A tryptophan on a helix is the most distinctive residue of this site on a YCII-related domain-containing protein: its broad, flat ring offers room for several side chains to rest against it. The binder is a nanobody (VHH).

The target sequence is: MKYVAMIYGNQAKWDSFPAEEWPEAIARQEAFNEKYRQTGELLGAYGLADAAGAMLVRRKDGAPAVTDGPYLETKEYLASFYLLDCESEERAQQIAADMPFADVEPVELWPILHESAADL

The starting nanobody is: EVQLVESGGGLVQPGRSLTLSCAASGFIDSNFIMGWYRQAPGKQRELVAAIKDGSIHYADSVKGRFTISRDNAKNSIYLQMNSLRPEDTALYYCAAAFLDNLYTYWGQGTQVTVSS

Here is the predicted structure of the unmutated complex.
């Protein structure tokens, strides 16, 4: 079954991360990626632009109307997400808990119940 | 998608200088940690220098000799390598990583050889 694992953050959290810790943090992320890429369970990892770059798009008079996002006014925004393909919910939970920052930031894990692929 | 292209490598004598450049294509913002890694034959890849916004990290082996800089208008980073030593001989990679992201973008590498 596929899952989306969502990571939330904000600019202050990113800016506060000590530079001397960057090498280990990057290495842990690379090790995580390689481990689950090799098992075929990590399908993709996606980093979003800062929330200041988010756009709201509506239809107005038959045309796009664009304003600044994000839609929800929160202290934390979706920063990145991952697609997982796992044998079980328990396995998906274990993978999410193995994420490098799971001890500092919670991973929001959603089962994907329906997928329309390239055959739309 | 982010693509990284390194340039500026070459053969130089000990004590001389080189500047490496890395041009990024695609979207790179201030939340990316950009940096230089190097890998000598038979050794593991190691971080040399990294920059995120105004914050910088150097490996102890290059502190005081190497300077990383970033030009956001040109979407590029640079590594000024001074007082080069034979132990600096390696393939130098540009990398970009998003801090809360599992993905690192890698360049193809540029060779630096320091030899008498």
């Amino acid at each position: 079954m596929k899952y989306v694992a969502m990571i939330y953050g904000n600019q202050a959290k990113w800016d506060s991360f000590p530079a001397e810790e960057w090498p280990e943090a990057i290495a842990r992320q690379e090790a995580f990626n390689e481990k689950y890429r090799q098992t075929g369970e990590l399908l993709g990892a996606y980093g979003l632009a800062d929330a200041a770059g988010a756009m709201l798009v509506r239809r107005k008079d038959g045309a796009p109307a664009v304003t600044d996002g994000p839609y929800l006014e929160t202290k934390e925004y979706l920063a990145s997400f991952y697609l997982l393909d796992c044998e079980s919910e328990e396995r998906a939970q274990q993978i999410a808990a193995d994420m490098p920052f799971a001890d500092v930031e919670p991973v929001e894990l959603w089962p994907i119940l329906h997928e329309s692929a390239a055959d739309l | 998608e982010v693509q990284l292209v390194e340039s500026g490598g070459g053969l130089v004598q000990p004590g001389r200088s080189l500047t490496l450049s890395c041009a990024a294509s695609g979207f790179i913002d201030s939340n990316f940690i950009m940096g230089w890694y190097r890998q000598a034959p038979g050794k593991q890849r190691e971080l040399v220098a990294a920059i995120k916004d105004g914050s910088i990290h150097y490996a102890d082996s290059v502190k005081g000799r190497f300077t990383i800089s970033r030009d956001n208008a040109k979407n590029s980073i640079y590594l000024q390598m001074n007082s080069l030593r034979p132990e600096d001989t390696a393939l130098y990679y540009c990398a970009a990583a998003f801090l809360d992201n599992l993905y690192t973008y890698w360049g193809q590498g540029t060779q630096v050889t320091v030899s008498s």

The structures, and the direction of every change in binding, are computed predictions that no measurement has confirmed. Residues are numbered sequentially along each chain, not by an antibody scheme.

That tryptophan is target W22. At the start it lies against binder I33 from CDR1 and A50, K52, S55 and H57 from CDR2, while CDR3 reaches target W14, F17, Q29 and Y82, among others. Each step mutates the running best, and its mutations carry forward only if the variant ranks higher.

## Step 1: K52Y

Binder K52 forms a salt bridge with target D15 and leans on W22. With tyrosine in its place, the nanobody is less likely to bind, by the model, and lysine stays. No reliable pose emerges, but losing the positive charge and fitting a rigid ring beside W22 are both plausible costs.

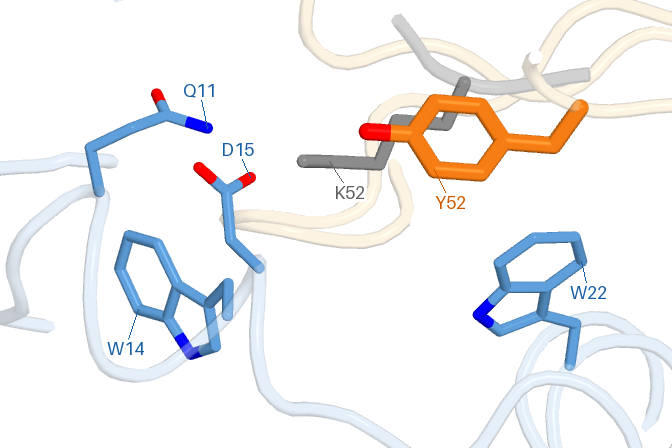
Binder K52Y, with the old side chain gray, the new one orange, and target Q11, W14, D15 and W22 blue. Dashes in these pictures mark polar contacts in a single prediction; the text counts only contacts that most of the models share.

## Step 2: F98W, N101Y, L102I

In CDR3, F98 touches target W14 and G47, N101 makes a backbone hydrogen bond to Q29, and L102 contacts Q29, N33 and Y82. The model finds the triple mutant about as likely to bind, so it is set aside. Binder W98 only grazes the target, Y101 meets target Q29 and F101, and I102 moves to A45, Y46 and G47. Gains and losses may cancel.

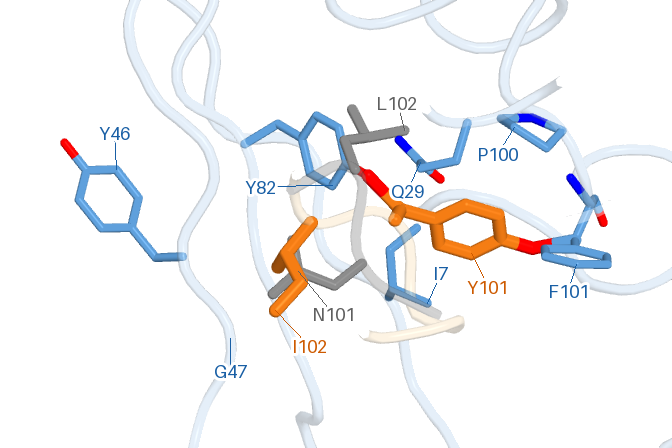
Binder N101Y and L102I with target Q29, Y46, G47, Y82 and F101.

## Step 3: D29S, N101G

Binder D29, in CDR1, just brushes target A49 and D50, while N101 bonds through its backbone to Q29. Predicted binding hardly moves with these mutations, and the start remains the running best. Serine finds no lasting contact, and glycine bonds to target Q29 and Y82. A backbone bond needs no side chain, which may explain the tolerance.

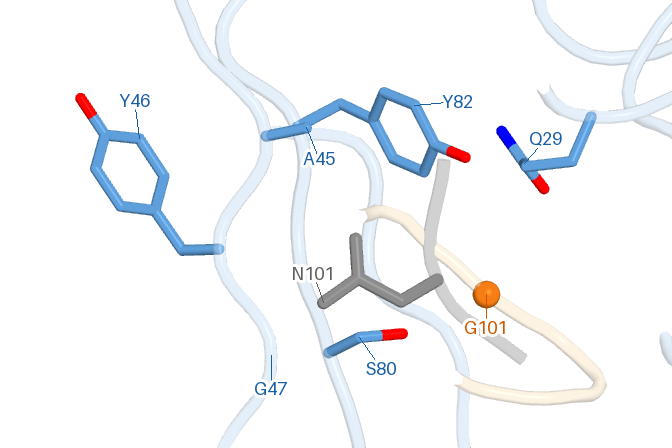
Binder N101G with target Q29, S80 and Y82.

## Step 4: S55F

The small CDR2 residue S55 rests on target W22. Phenylalanine here makes binding less likely, by the model, and is dropped. The variant cannot be placed with confidence, so crowding beside the tryptophan is only an inference.

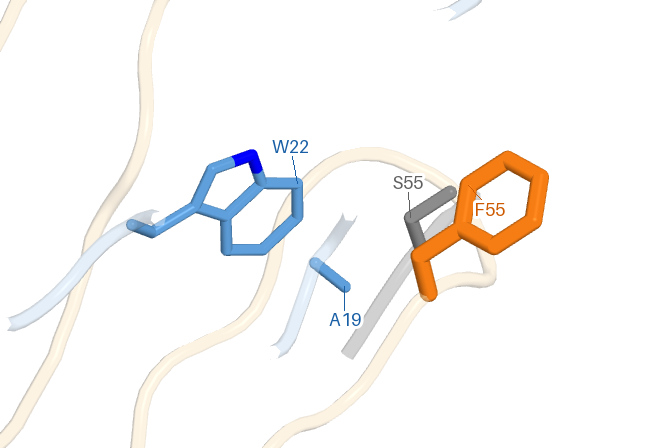
Binder S55F with target A19 and W22.

## Step 5: N31W, S55Y, H57V

N31, in CDR1, hydrogen-bonds to target Q11. Binder S55 touches W22, and H57 spans target A19, W22 and P23. The model rates this combination less likely to bind, leaving the running best unchanged, and its pose is uncertain. A ring at position 55 echoes step 4, though any of the three mutations could contribute.

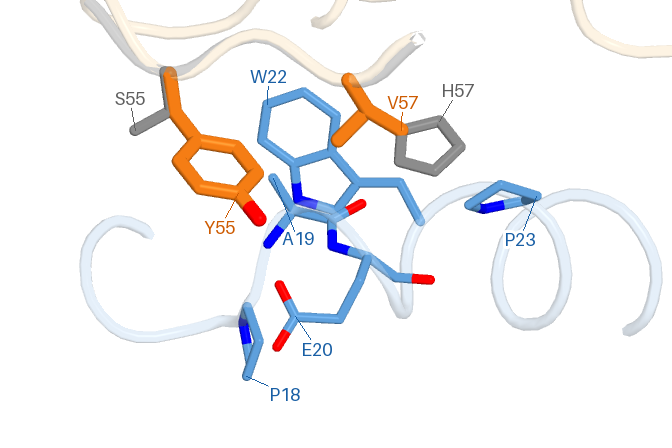
Binder H57V and S55Y, laid onto the earlier design's pose, with target A19, W22 and P23.

## Step 6: N31P, L99I

Here the mutations replace binder N31, the partner of target Q11, and CDR3's L99, which lies against target F17. The modelled likelihood of binding is about the same, and neither is kept. Proline makes no stable contact, while isoleucine reaches target W14 and F17. The pose shifts, and binder K52 trades D15 and W22 for F17, perhaps an even exchange.

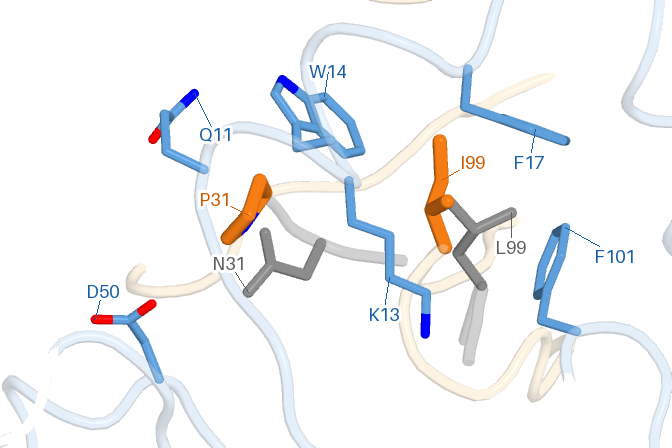
Binder L99I and N31P with target Q11, W14 and F17.

## Step 7: H57Y

Binder H57 lies across target A19, W22 and P23. With tyrosine there, the design is more likely to bind, by the model, and becomes the running best. Y57 keeps those neighbors and adds target E20. Its larger ring probably covers this end of the helix more fully.

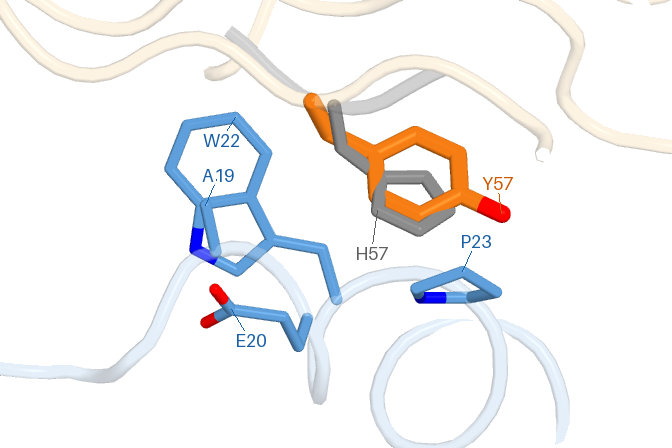
Binder H57Y with target A19, E20, W22 and P23.

## Step 8: K52R, D53G, F98S

Binder K52 now touches target W14 and W22 and pairs with D15. Next to it, D53 holds a negative charge close to that same aspartate, while binder F98 rests on target G47. Together the mutations make binding more likely in the model, and all three carry forward.

R52 retains the lysine's contacts and adds a hydrogen bond to the backbone of target W14. G53 has no steady partner, and the S98 backbone bonds to target Q29. Relief of repulsion between the aspartates is a reasonable explanation, but this step cannot apportion credit.

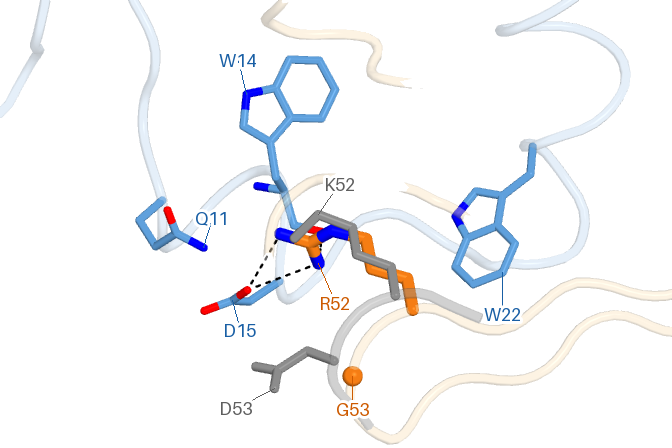
Binder K52R and D53G with target W14, D15 and W22.

## Step 9: N101I, L102W, Y103Q

In the running best, N101 touches target G47 and bonds to the L48 backbone, L102 sits among target I7, A45, S80 and Y82, and Y103 skims Q29 and A45. This CDR3 variant is less likely to bind, by the model, and is discarded. I101 loses the bond to L48, W102 reaches target P100 and F101, and binder D100 loses hydrogen bonds to target W14 and Y77. The bulky tryptophan may displace the loop, though it is not tested alone.

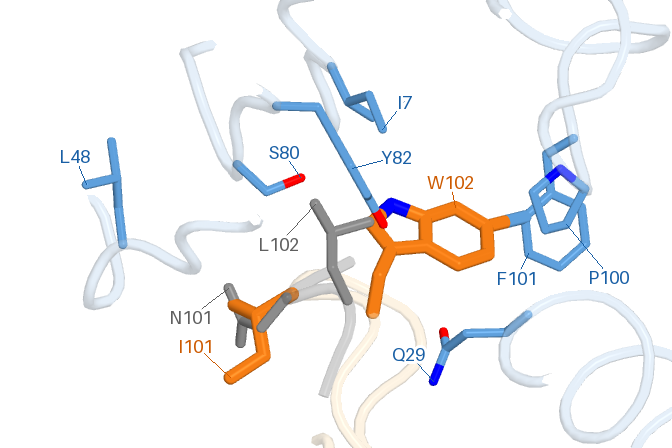
Binder L102W and N101I with target I7, L48, Y82, P100 and F101.

## Step 10: Y103Q, T104S

Binder Y103 has only glancing contacts, whereas T104 hydrogen-bonds to target E30. The model sees little difference after both mutations, so the running best stands. Q103 bonds to target N33 and touches A45, but S104 loses the bond to E30. One polar contact may simply replace another.

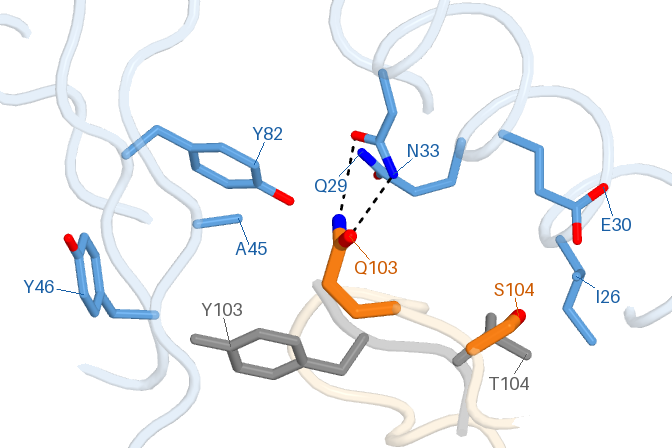
Binder Y103Q and T104S with target E30, N33 and A45.

## Step 11: I33L, I56L, T104R

Binder I33 presses on target W22, I56 in CDR2 scarcely reaches A19 and W22, and T104 bonds to E30. By the model, the resulting variant is far less likely to bind, and it is not kept. L33 touches target W22 and I26, L56 stays peripheral, and R104 finds no stable partner despite the nearby glutamate. Binder A97, S98 and L99 also lose contacts. Altered shape at 33 or extra length at 104 could be responsible.

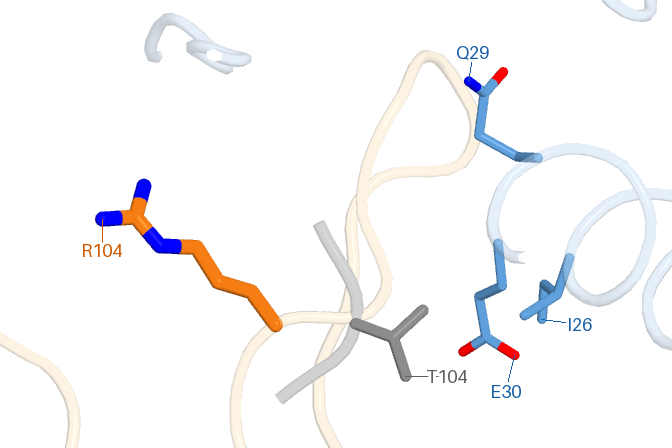
Binder T104R with target I26, Q29 and E30.

## Step 12: R52K

This mutation restores lysine where binder R52 contacts target W14, D15 and W22. Binding is about equally likely in the model, and arginine stays. Lysine preserves the salt bridge, the bond to the W14 backbone and the W22 contact, so either positive residue seems to serve. The gain in step 8 therefore probably owes more to D53G, F98S or both.

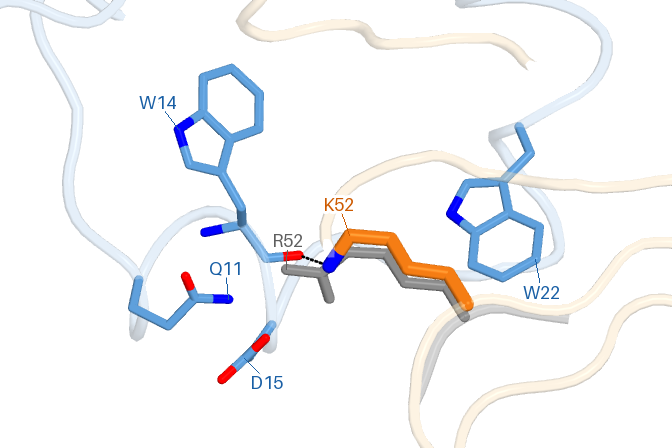
Binder R52K with target W14, D15 and W22.

## Step 13: D100P

D100, in CDR3, hydrogen-bonds to target W14 and Y77, touches A79, and bonds through its backbone to S80. Proline makes the nanobody more likely to bind, by the model, and joins the running best. It gives up the W14 and Y77 bonds but keeps A79 and S80, while binder L102 gains target A25, Q29 and F101. Proline may stiffen the loop in a suitable shape, and it avoids the cost of stripping water from a charge.

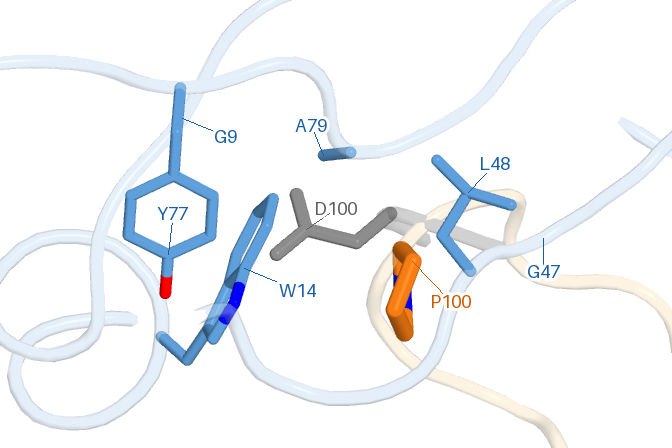
Binder D100P with target W14, Y77 and A79.

## Step 14: I33Y

Tyrosine replaces binder I33, which sits against target W22. The model judges this design far less likely to bind, so isoleucine remains. Y33 touches both W22 and I26 of the target, and the contacts do not explain the drop. Since the variant carrying I33L also falls sharply, the position may need isoleucine's compact, branched shape.

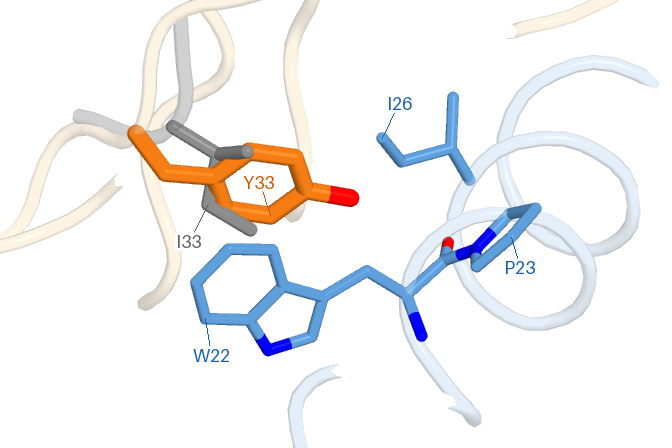
Binder I33Y with target W22, P23 and I26.

## Step 15: N31H

Binder N31 bonds to target Q11 and touches W14. Histidine lowers the predicted likelihood of binding and is not retained. H31 rests on Q11 and hydrogen-bonds to target D15 instead, while binder R52 loses its salt bridge. The histidine may be competing with the arginine for that aspartate.

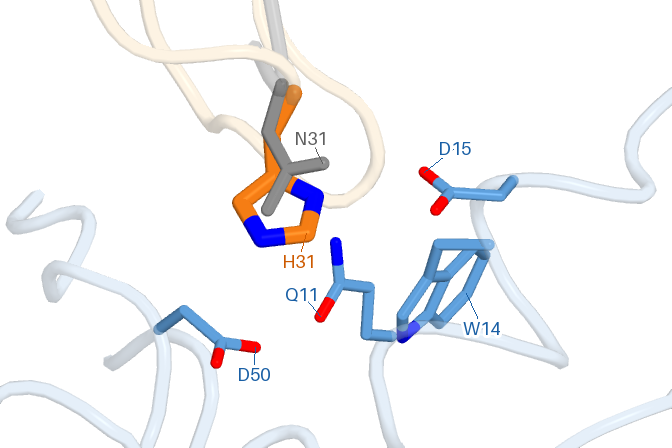
Binder N31H with target Q11, W14 and D15.

## Step 16: Y57R

In the running best, Y57 covers target A19, W22 and P23. With arginine, binding is less likely by the model, and tyrosine stays. Of those neighbors, R57 keeps only A19. A flat aromatic ring appears to suit the tryptophan and proline better than a flexible, charged chain does.

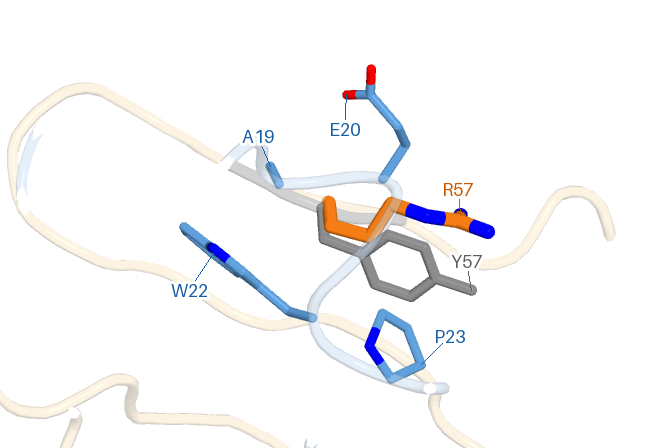
Binder Y57R with target A19, E20, W22 and P23.

## Step 17: S98F, Y103N

Neither S98 nor Y103 of CDR3 now holds a steady contact with the target. Mutating both gives a design more likely to bind, by the model, and it becomes the running best. The restored F98 lies on target G47, N103 hydrogen-bonds to target N33 and Y82, and binder N101 gains a bond to S80. Added packing and a short polar side chain may both help, but their effects are not separated.

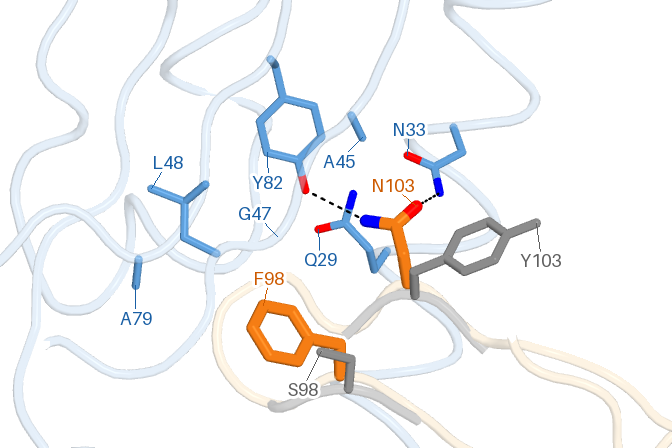
Binder Y103N and S98F with target N33, G47 and Y82.

## What the target wants

The design from step 17 is the best overall. It differs from the start by K52R, D53G, H57Y, D100P and Y103N, has a confidently predicted interface, and is far more likely to bind, by the model.

Its sequence is: EVQLVESGGGLVQPGRSLTLSCAASGFIDSNFIMGWYRQAPGKQRELVAAIRGGSIYYADSVKGRFTISRDNAKNSIYLQMNSLRPEDTALYYCAAAFLPNLNTYWGQGTQVTVSS

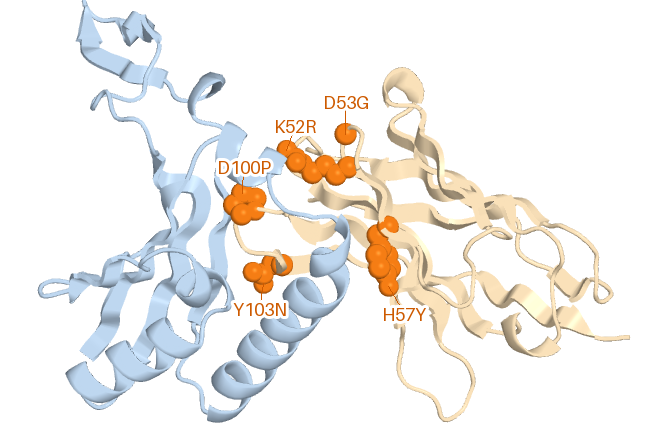
The whole final complex, with the target pale blue, the binder pale orange and side chains that differ from the start as orange spheres.

Around target W22, the predictions favor a close fit: isoleucine at binder position 33, a small residue at 55 and tyrosine at 57. Near target D15, they favor arginine or lysine at 52, probably with no negative charge at 53, and asparagine at 31 suits the neighboring target Q11.

In CDR3, the clearest preference is for proline at 100, against target W14 and A79. The best design surrounds it with leucines at 99 and 102, which touch target F17, and asparagines at 101 and 103, which bond to target S80, Y82 and N33. These positions change only in combination, so their requirements are less certain, as is the choice at 98.

The predictions argue against aromatic rings at binder positions 33, 52 and 55, histidine at 31 and arginine at 57. Tryptophan at 102 and arginine at 104 are also suspect, although each appears only alongside other mutations.